The binder covers a surface of Bacillus subtilis YozC, an uncharacterized protein, where strands rich in aromatic side chains are bordered by loops and the target's N-terminal segment. The binder is a nanobody, with three variable loops (CDR1 to CDR3) on a framework.

Target sequence: MIHKNWLEKETIKKVKCVQTNAKKYIVNRVLTPGKEYEVKNETEEFLFVVDNTNKVGGYYKEYFEEM

Starting nanobody: QLQLVESGGGLVQAGGSMRLSCAASGSISGYFMGWHRQAPGKQRELVAAIRGSSAVYDDSVKGRFTISRDNTKNTVYLQMNSLKVEDTAVYYCARLKPHSLDVEYWGQGTQVTVSS

Predicted structure:
Amino acid sequence: MIHKNWLEKETIKKVKCVQTNAKKYIVNRVLTPGKEYEVKNETEEFLFVVDNTNKVGGYYKEYFEEM
Amino acid sequence: QLQLVESGGGLVQAGGSMRLSCAASGSISGYFMGWHRQAPGKQRELVAAIRGSSAVYDDSVKGRFTISRDNTKNTVYLQMNSLKVEDTAVYYCARLKPHSLDVEYWGQGTQVTVSS
């Protein structure tokens, strides 16, 4: 699996999805508002979380709030 | 049909530097572009990805490799410094699926060999 190393990394923090329709993208198939997600990596603009497919994806930070 | 062509690979001594280039036949703007590598006997792994001005790295290369892009040339770069023998691999350029680290398009690959 190409992204297995990041899936198995220690979680940096947890975040809560608060919306799925921002930044011209609708991500409601892979994120659910109200659900918590484990962050595996982070950039200035993106959180890399284990999404509903059990794979690491890169999402704009505005989909989430800090816990 | 997007085509990705890597160049810049070769033989380099440990501690050395090398820069890879990836020319895309179409726009790379708005996509995660990635560099992956496959060492002998191992699975292909993501090394670095970039979208917009945000770059992210695998821990094994953080601080040594820098991914960058030039949208006007549809080109992605990987600057590799402080190379180690374990960096020996075929390096692939990739355009990733939206919001996923899964690959949509692969390049042909370029060999990087780091000698001690």
């Amino acid at each position: 699996m190409i992204h297995k190393n990041w899936l198995e990394k220690e979680t940096i923090k947890k975040v809560k999805c608060v919306q799925t329709n921002a930044k011209k993208y609708i991500v409601n198939r892979v994120l659910t508002p109200g659900k918590e997600y484990e962050v595996k990596n982070e950039t200035e603009e993106f959180l890399f979380v284990v999404d509903n497919t059990n794979k690491v994806g890169g999402y704009y930070k505005e989909y989430f709030e800090e816990m | 049909q997007l085509q990705l062509v890597e160049s810049g690979g070769g033989l380099v001594q440990a501690g050395g530097s090398m820069r890879l280039s990836c020319a895309a036949s179409g726009s790379i703007s708005g996509y995660f572009m990635g560099w992956h590598r496959q060492a002998p006997g191992k699975q292909r792994e993501l090394v670095a990805a970039i979208r917009g001005s945000s770059a992210v790295y695998d821990d094994s290369v953080k601080g040594r490799f820098t991914i960058s892009r030039d949208n006007t040339k549809n080109t992605v770069y990987l600057q590799m410094n402080s190379l180690k023998v374990e960096d020996t691999a075929v390096y692939y350029c990739a355009r990733l699926k939206p919001h996923s680290l899964d690959v949509e398009y692969w390049g042909q690959g370029t060999q990087v060999t780091v000698s001690s």

Residues are numbered sequentially along each chain, not by an antibody scheme. All structures here are computer models, and every effect on binding is predicted from them rather than measured.

## Mutant 1

Problem: What happens when the starting nanobody receives F32W in CDR1 and H99F in CDR3?

Solution: Predicted affinity is about the same, so the start is kept. Binder Phe32 lies against target Phe46, Phe48 and Gly58, while binder His99 meets target Tyr25, Val27 and Tyr59. The mutant cannot be placed reliably, leaving its contacts unknown.

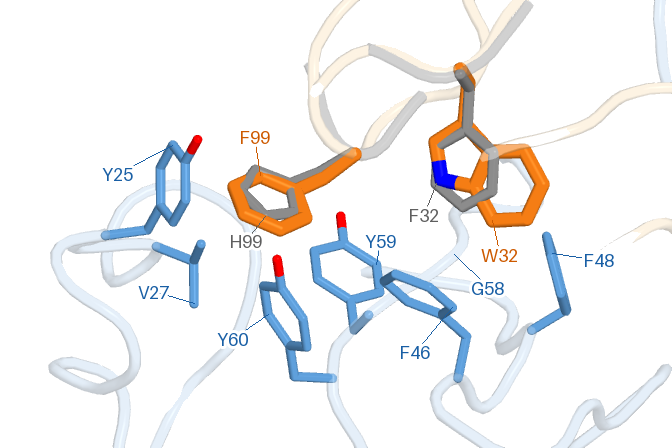
H99F and F32W near target Tyr25, Phe46 and Phe48, with old side chains gray, new ones orange and target residues blue. Here and below, any dashes link polar atoms that lie close in one sampled model; only those that persist from model to model count as bonds in the text.

## Mutant 2

Problem: How does R51F in CDR2 fare with P98L and H99F in CDR3?

Solution: The mutant ranks higher and becomes the best design so far. Binder Phe51 keeps arginine's contact with target Phe46 but loses its packing and hydrogen bond with target Tyr25, which binder Leu98 now touches. Binder Phe99 retains histidine's contacts, including a backbone hydrogen bond to target Gly58, and adds target Tyr60. Nonpolar groups plausibly suit these rings, though no edit is isolated.

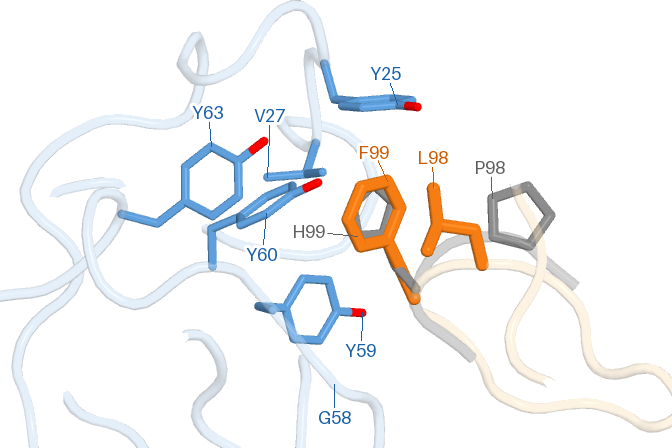
H99F and P98L beside target Tyr25, Val27, Tyr59 and Tyr60.

## Mutant 3

Problem: What follows from F51L in CDR2 and L98W in CDR3?

Solution: Predicted affinity falls, and both edits are dropped. No dependable pose emerges. Leucine may cover target Phe46 less well than a ring, or tryptophan may crowd target Tyr25.

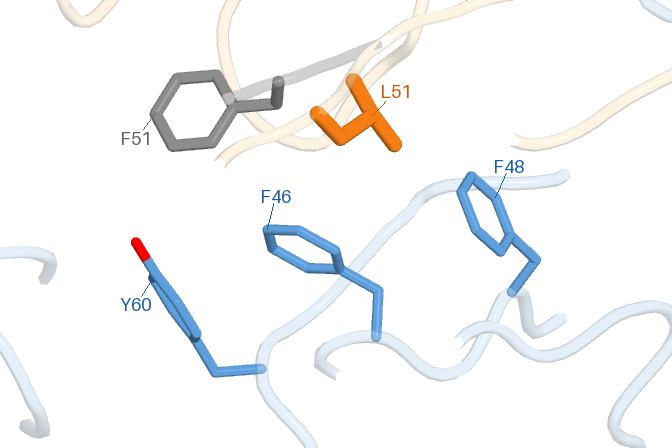
F51L beside target Phe46, Phe48 and Tyr60.

## Mutant 4

Problem: Where do S54G in CDR2 and L101F in CDR3 leave the design?

Solution: It ranks lower, so neither edit stays. Binder Gly54 loses serine's contact with target Phe46. Binder residue 101, previously against target Phe48 and Gly57, now meets target His3, Trp6 and Phe48. The nanobody shifts, separating its Phe32 from target Phe48 and its Leu46 from target Trp6, losses that may outweigh the new contacts.

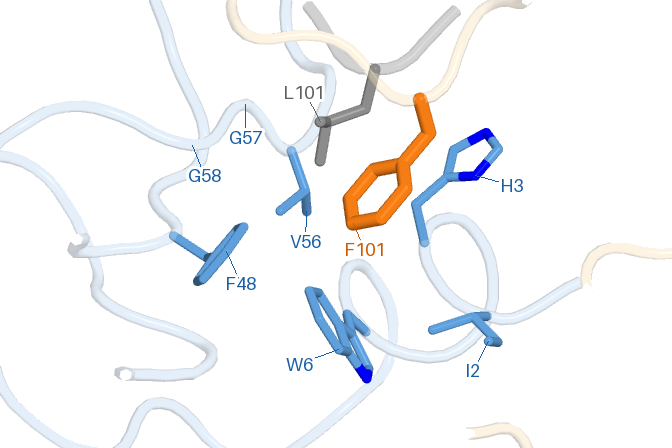
L101F among target His3, Trp6, Phe48 and Gly57.

## Mutant 5

Problem: What is the effect of two polar replacements, F51K and L101N?

Solution: Predicted affinity decreases sharply, and the mutant is discarded. Its placement is uncertain, but a charge and an amide probably substitute poorly for hydrocarbon against target Phe46 and Phe48.

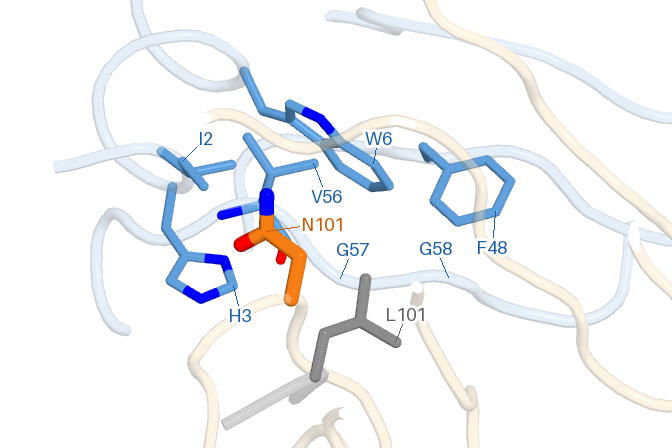
L101N near target Trp6, Phe48 and Gly57.

## Mutant 6

Problem: How does the design respond to S54H in CDR2 with S100H and D102W in CDR3?

Solution: It ranks far lower, and the edits are set aside. Removing binder Asp102 forfeits a salt bridge to target Lys55, and the histidines may crowd the serines' sites near target Phe46 and His3. Without a trustworthy pose, the cause stays open.

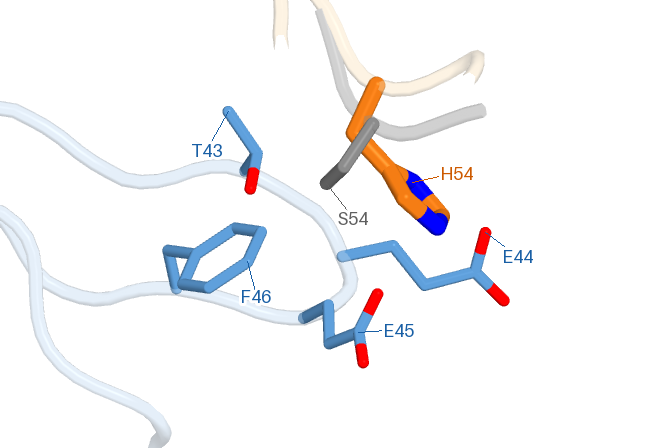
S54H beside target Thr43, Glu45 and Phe46.

## Mutant 7

Problem: What do A55L in CDR2 and F99E in CDR3 do together?

Solution: Predicted affinity is much lower, so neither is kept. Binder Ala55 only grazes target Thr43, whereas binder Phe99 sits among target Tyr25, Val27, Tyr59 and Tyr60. Burying glutamate's charge there is likely costly, although the mutant's geometry is unresolved.

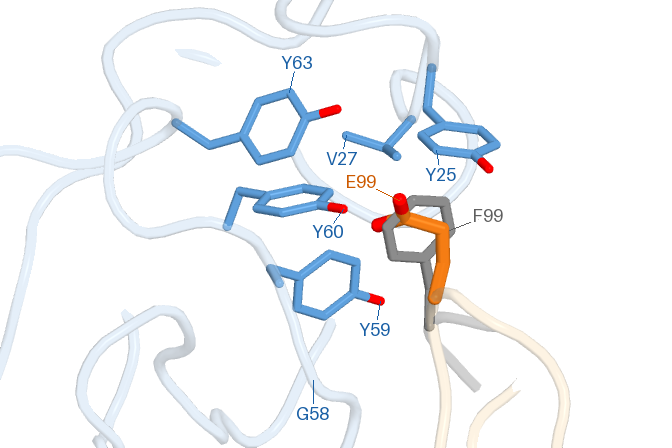
F99E among target Tyr25, Val27, Tyr59 and Tyr60.

## Mutant 8

Problem: What comes of S29T and F32W in CDR1 plus L96M in CDR3?

Solution: Predicted affinity rises greatly, making this the best design so far. Binder Trp32 meets target Phe46 and Phe48 as phenylalanine does, perhaps covering them more fully. Binder Met96 brushes target His3, and binder residue 29 still has no lasting contact. Binder Leu101 gains packing and a backbone hydrogen bond with target His3. The three edits share the credit.

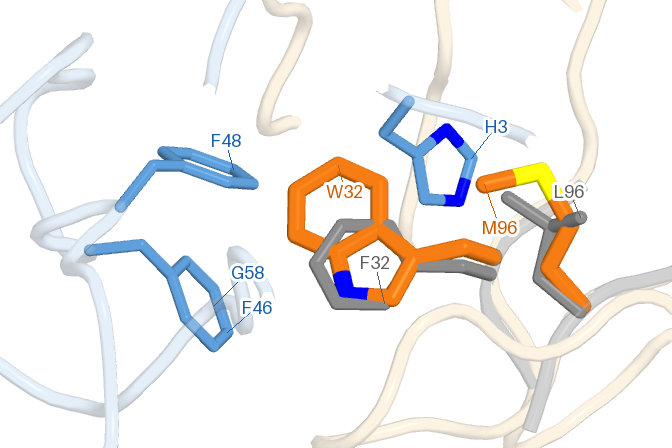
F32W and L96M with target His3, Phe46, Phe48 and Gly58.

## Mutant 9

Problem: How do three nonpolar exchanges, F51I and V56I in CDR2 and L101F in CDR3, turn out?

Solution: The mutant ranks far lower and is dropped. Binder Val56 lies against target Trp6, Asn41, Thr43 and Phe48, while binder Phe51 and Leu101 touch target Phe46 and Phe48, respectively. The new contacts are uncertain, but shape seems to matter as well as hydrophobicity.

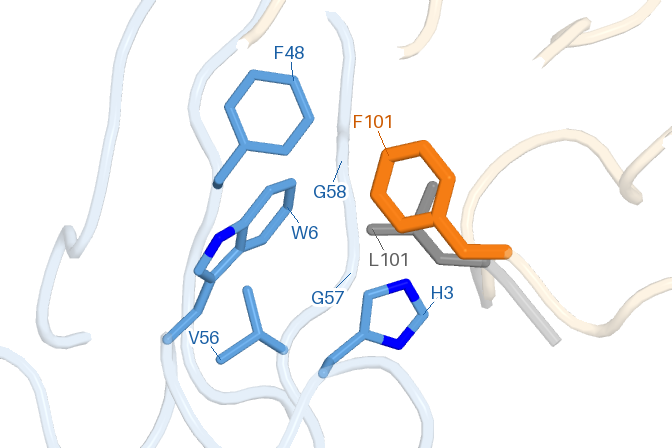
L101F near target His3, Trp6 and Phe48.

## Mutant 10

Problem: What happens when V56K and F99E introduce opposite charges?

Solution: Predicted affinity falls steeply, and neither edit survives. No convincing pose is found. Both edits replace nonpolar groups lying against target rings, including Trp6 and Tyr59, where a charge would probably shed water without compensation.

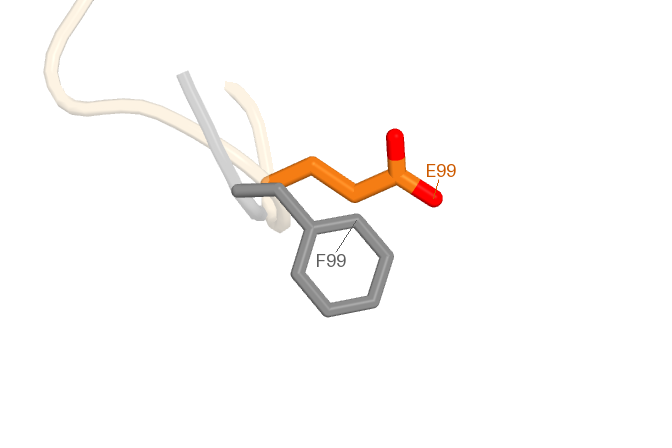
F99E, with the old binder laid onto the new pose and no target residue near enough to draw.

## Mutant 11

Problem: What results from shortening two CDR3 side chains with V103A and E104D?

Solution: The modelled interface deteriorates greatly, so both edits are rejected. Binder Val103 rests on target Ile2, which alanine scarcely reaches, and neither acid at binder position 104 makes a steady contact. Binder Leu46 and Leu101 also lose target His3. Looser packing on the target's N-terminus may be responsible, despite new hydrogen bonds there.

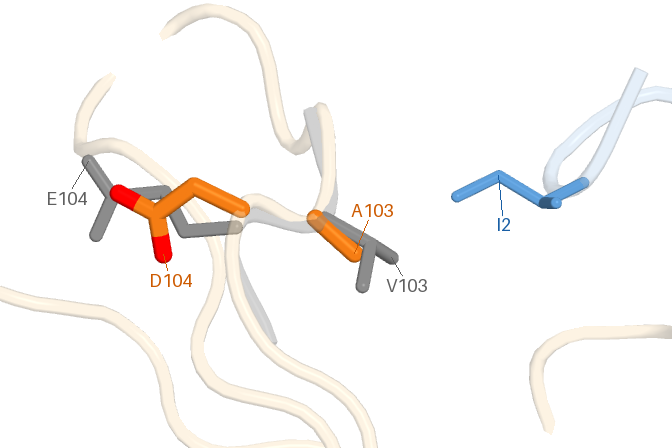
V103A and E104D with target Ile2.

## Mutant 12

Problem: How does W32F in CDR1 combine with L101F and D102P in CDR3?

Solution: The combination ranks far lower and is abandoned. It shrinks the ring facing target Phe46 and Phe48, replaces the leucine beside target His3 and removes the salt bridge to target Lys55. Proline may also distort CDR3, but no reliable structure shows this.

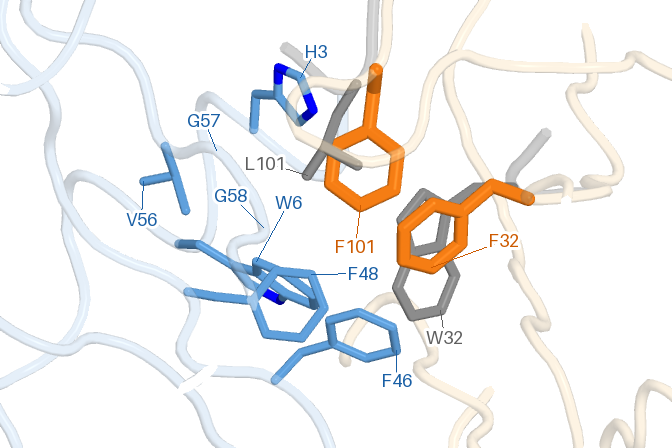
L101F and W32F near target His3, Trp6, Phe46 and Phe48.

## Mutant 13

Problem: What do two glycines, S53G in CDR2 and L98G in CDR3, bring?

Solution: Predicted affinity increases, and this becomes the best design so far. Binder residue 98 gives up target Tyr25, and binder residue 53 has no stable contact before or after. As the pose shifts, binder Phe51 reaches target Tyr25, and binder Trp32 settles against target Gly58, hydrogen bonding to its backbone. Glycine's small size or flexibility may permit this adjustment.

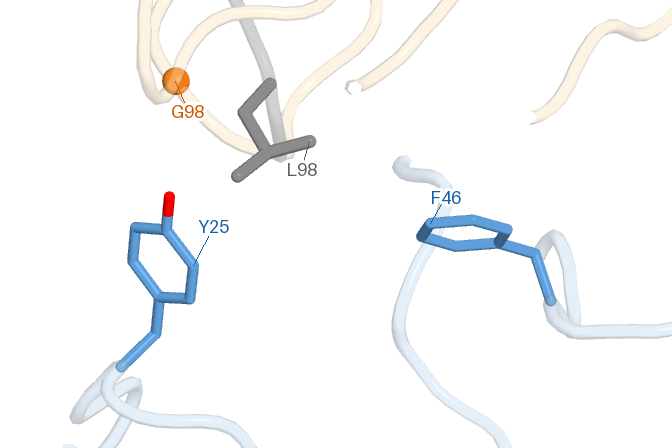
L98G near target Tyr25 and Phe46.

## Mutant 14

Problem: Where does a mutant with W32F, S54D and K97L, one edit per loop, rank?

Solution: It ranks far lower and is not retained. Binder Phe32 keeps tryptophan's packing partners but cannot donate its hydrogen bond to target Gly58. Binder Ser54 hydrogen bonds to target Glu45, whereas aspartate, despite forming new hydrogen bonds, brings a like charge close to it. Either change could hurt. Binder residue 97 makes no steady contact in either form.

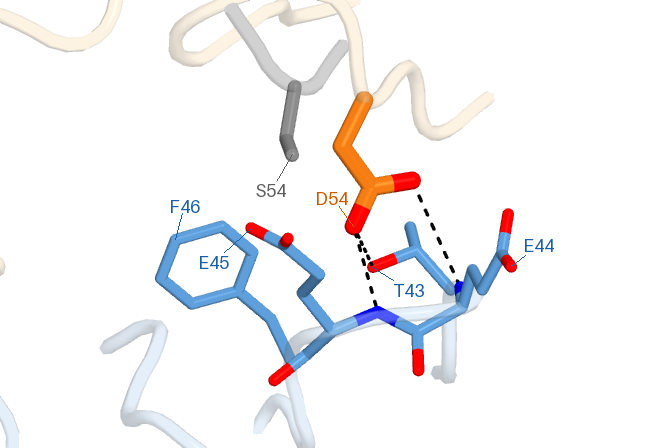
S54D beside target Thr43, Glu44, Glu45 and Phe46.

## Mutant 15

Problem: What is the effect of enlarging two side chains with V56M and F99W?

Solution: Predicted affinity is far lower, and both edits are dropped. Binder Met56 trades target Thr43 for Ile2, while binder Trp99 keeps phenylalanine's partners. The nanobody moves, parting its Leu46 from target Trp6 and its Phe51 from target Tyr25, and breaking its Ser54 hydrogen bond to target Glu45. The added bulk may force this movement.

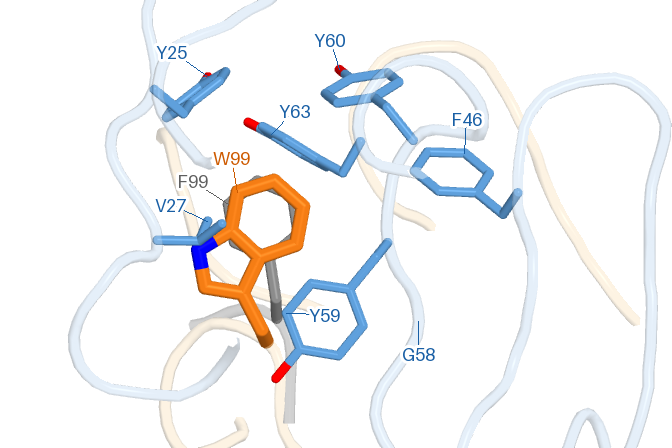
F99W among target Tyr25, Val27, Tyr59 and Tyr60.

## What the predictions favor

Mutant 13 is the overall best, ranking far above the start with a confidently modelled interface. It carries S29T, F32W, R51F, S53G, L96M, P98G and H99F.

Final sequence: QLQLVESGGGLVQAGGSMRLSCAASGSITGYWMGWHRQAPGKQRELVAAIFGGSAVYDDSVKGRFTISRDNTKNTVYLQMNSLKVEDTAVYYCARMKGFSLDVEYWGQGTQVTVSS

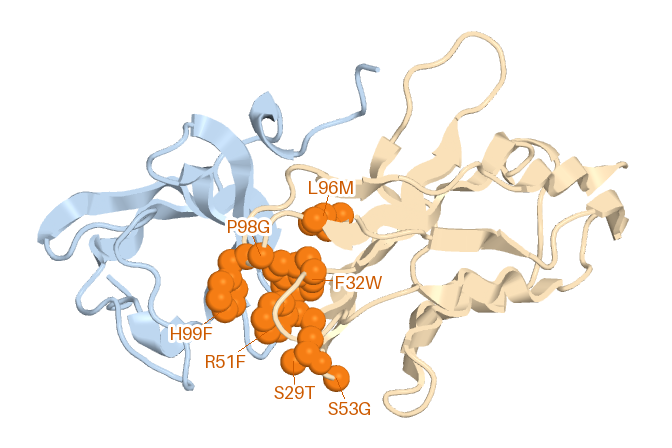
The whole final complex, with the target pale blue, the binder pale orange and side chains that differ from the start as orange spheres.

The predictions favor aromatic side chains against the target's rings. Binder Trp32 covers target Phe46 and Phe48, binder Phe51 spans target Tyr25, Phe46 and Tyr60, and binder Phe99 meets target Tyr25, Val27, Tyr59 and Tyr60. Modest aliphatic groups, binder Leu46, Val56 and Leu101, suit the patch around target Trp6.

Hydrogen bonds tie binder residues 32 and 99 to the backbone of target Gly58, and binder residue 101 to that of target Val56. The models also favor a small, neutral binder Ser54 beside target Glu45, an acidic binder Asp102 facing target Lys55, and glycines at binder positions 53 and 98.

Because the edits come in groups, each single preference is an inference. Taken together, the predictions argue against charges on the aromatic patch, an acid beside target Glu45, removing the salt bridge, shortening binder residues 103 and 104 together, and extra bulk at binder positions 56, 99 or 101.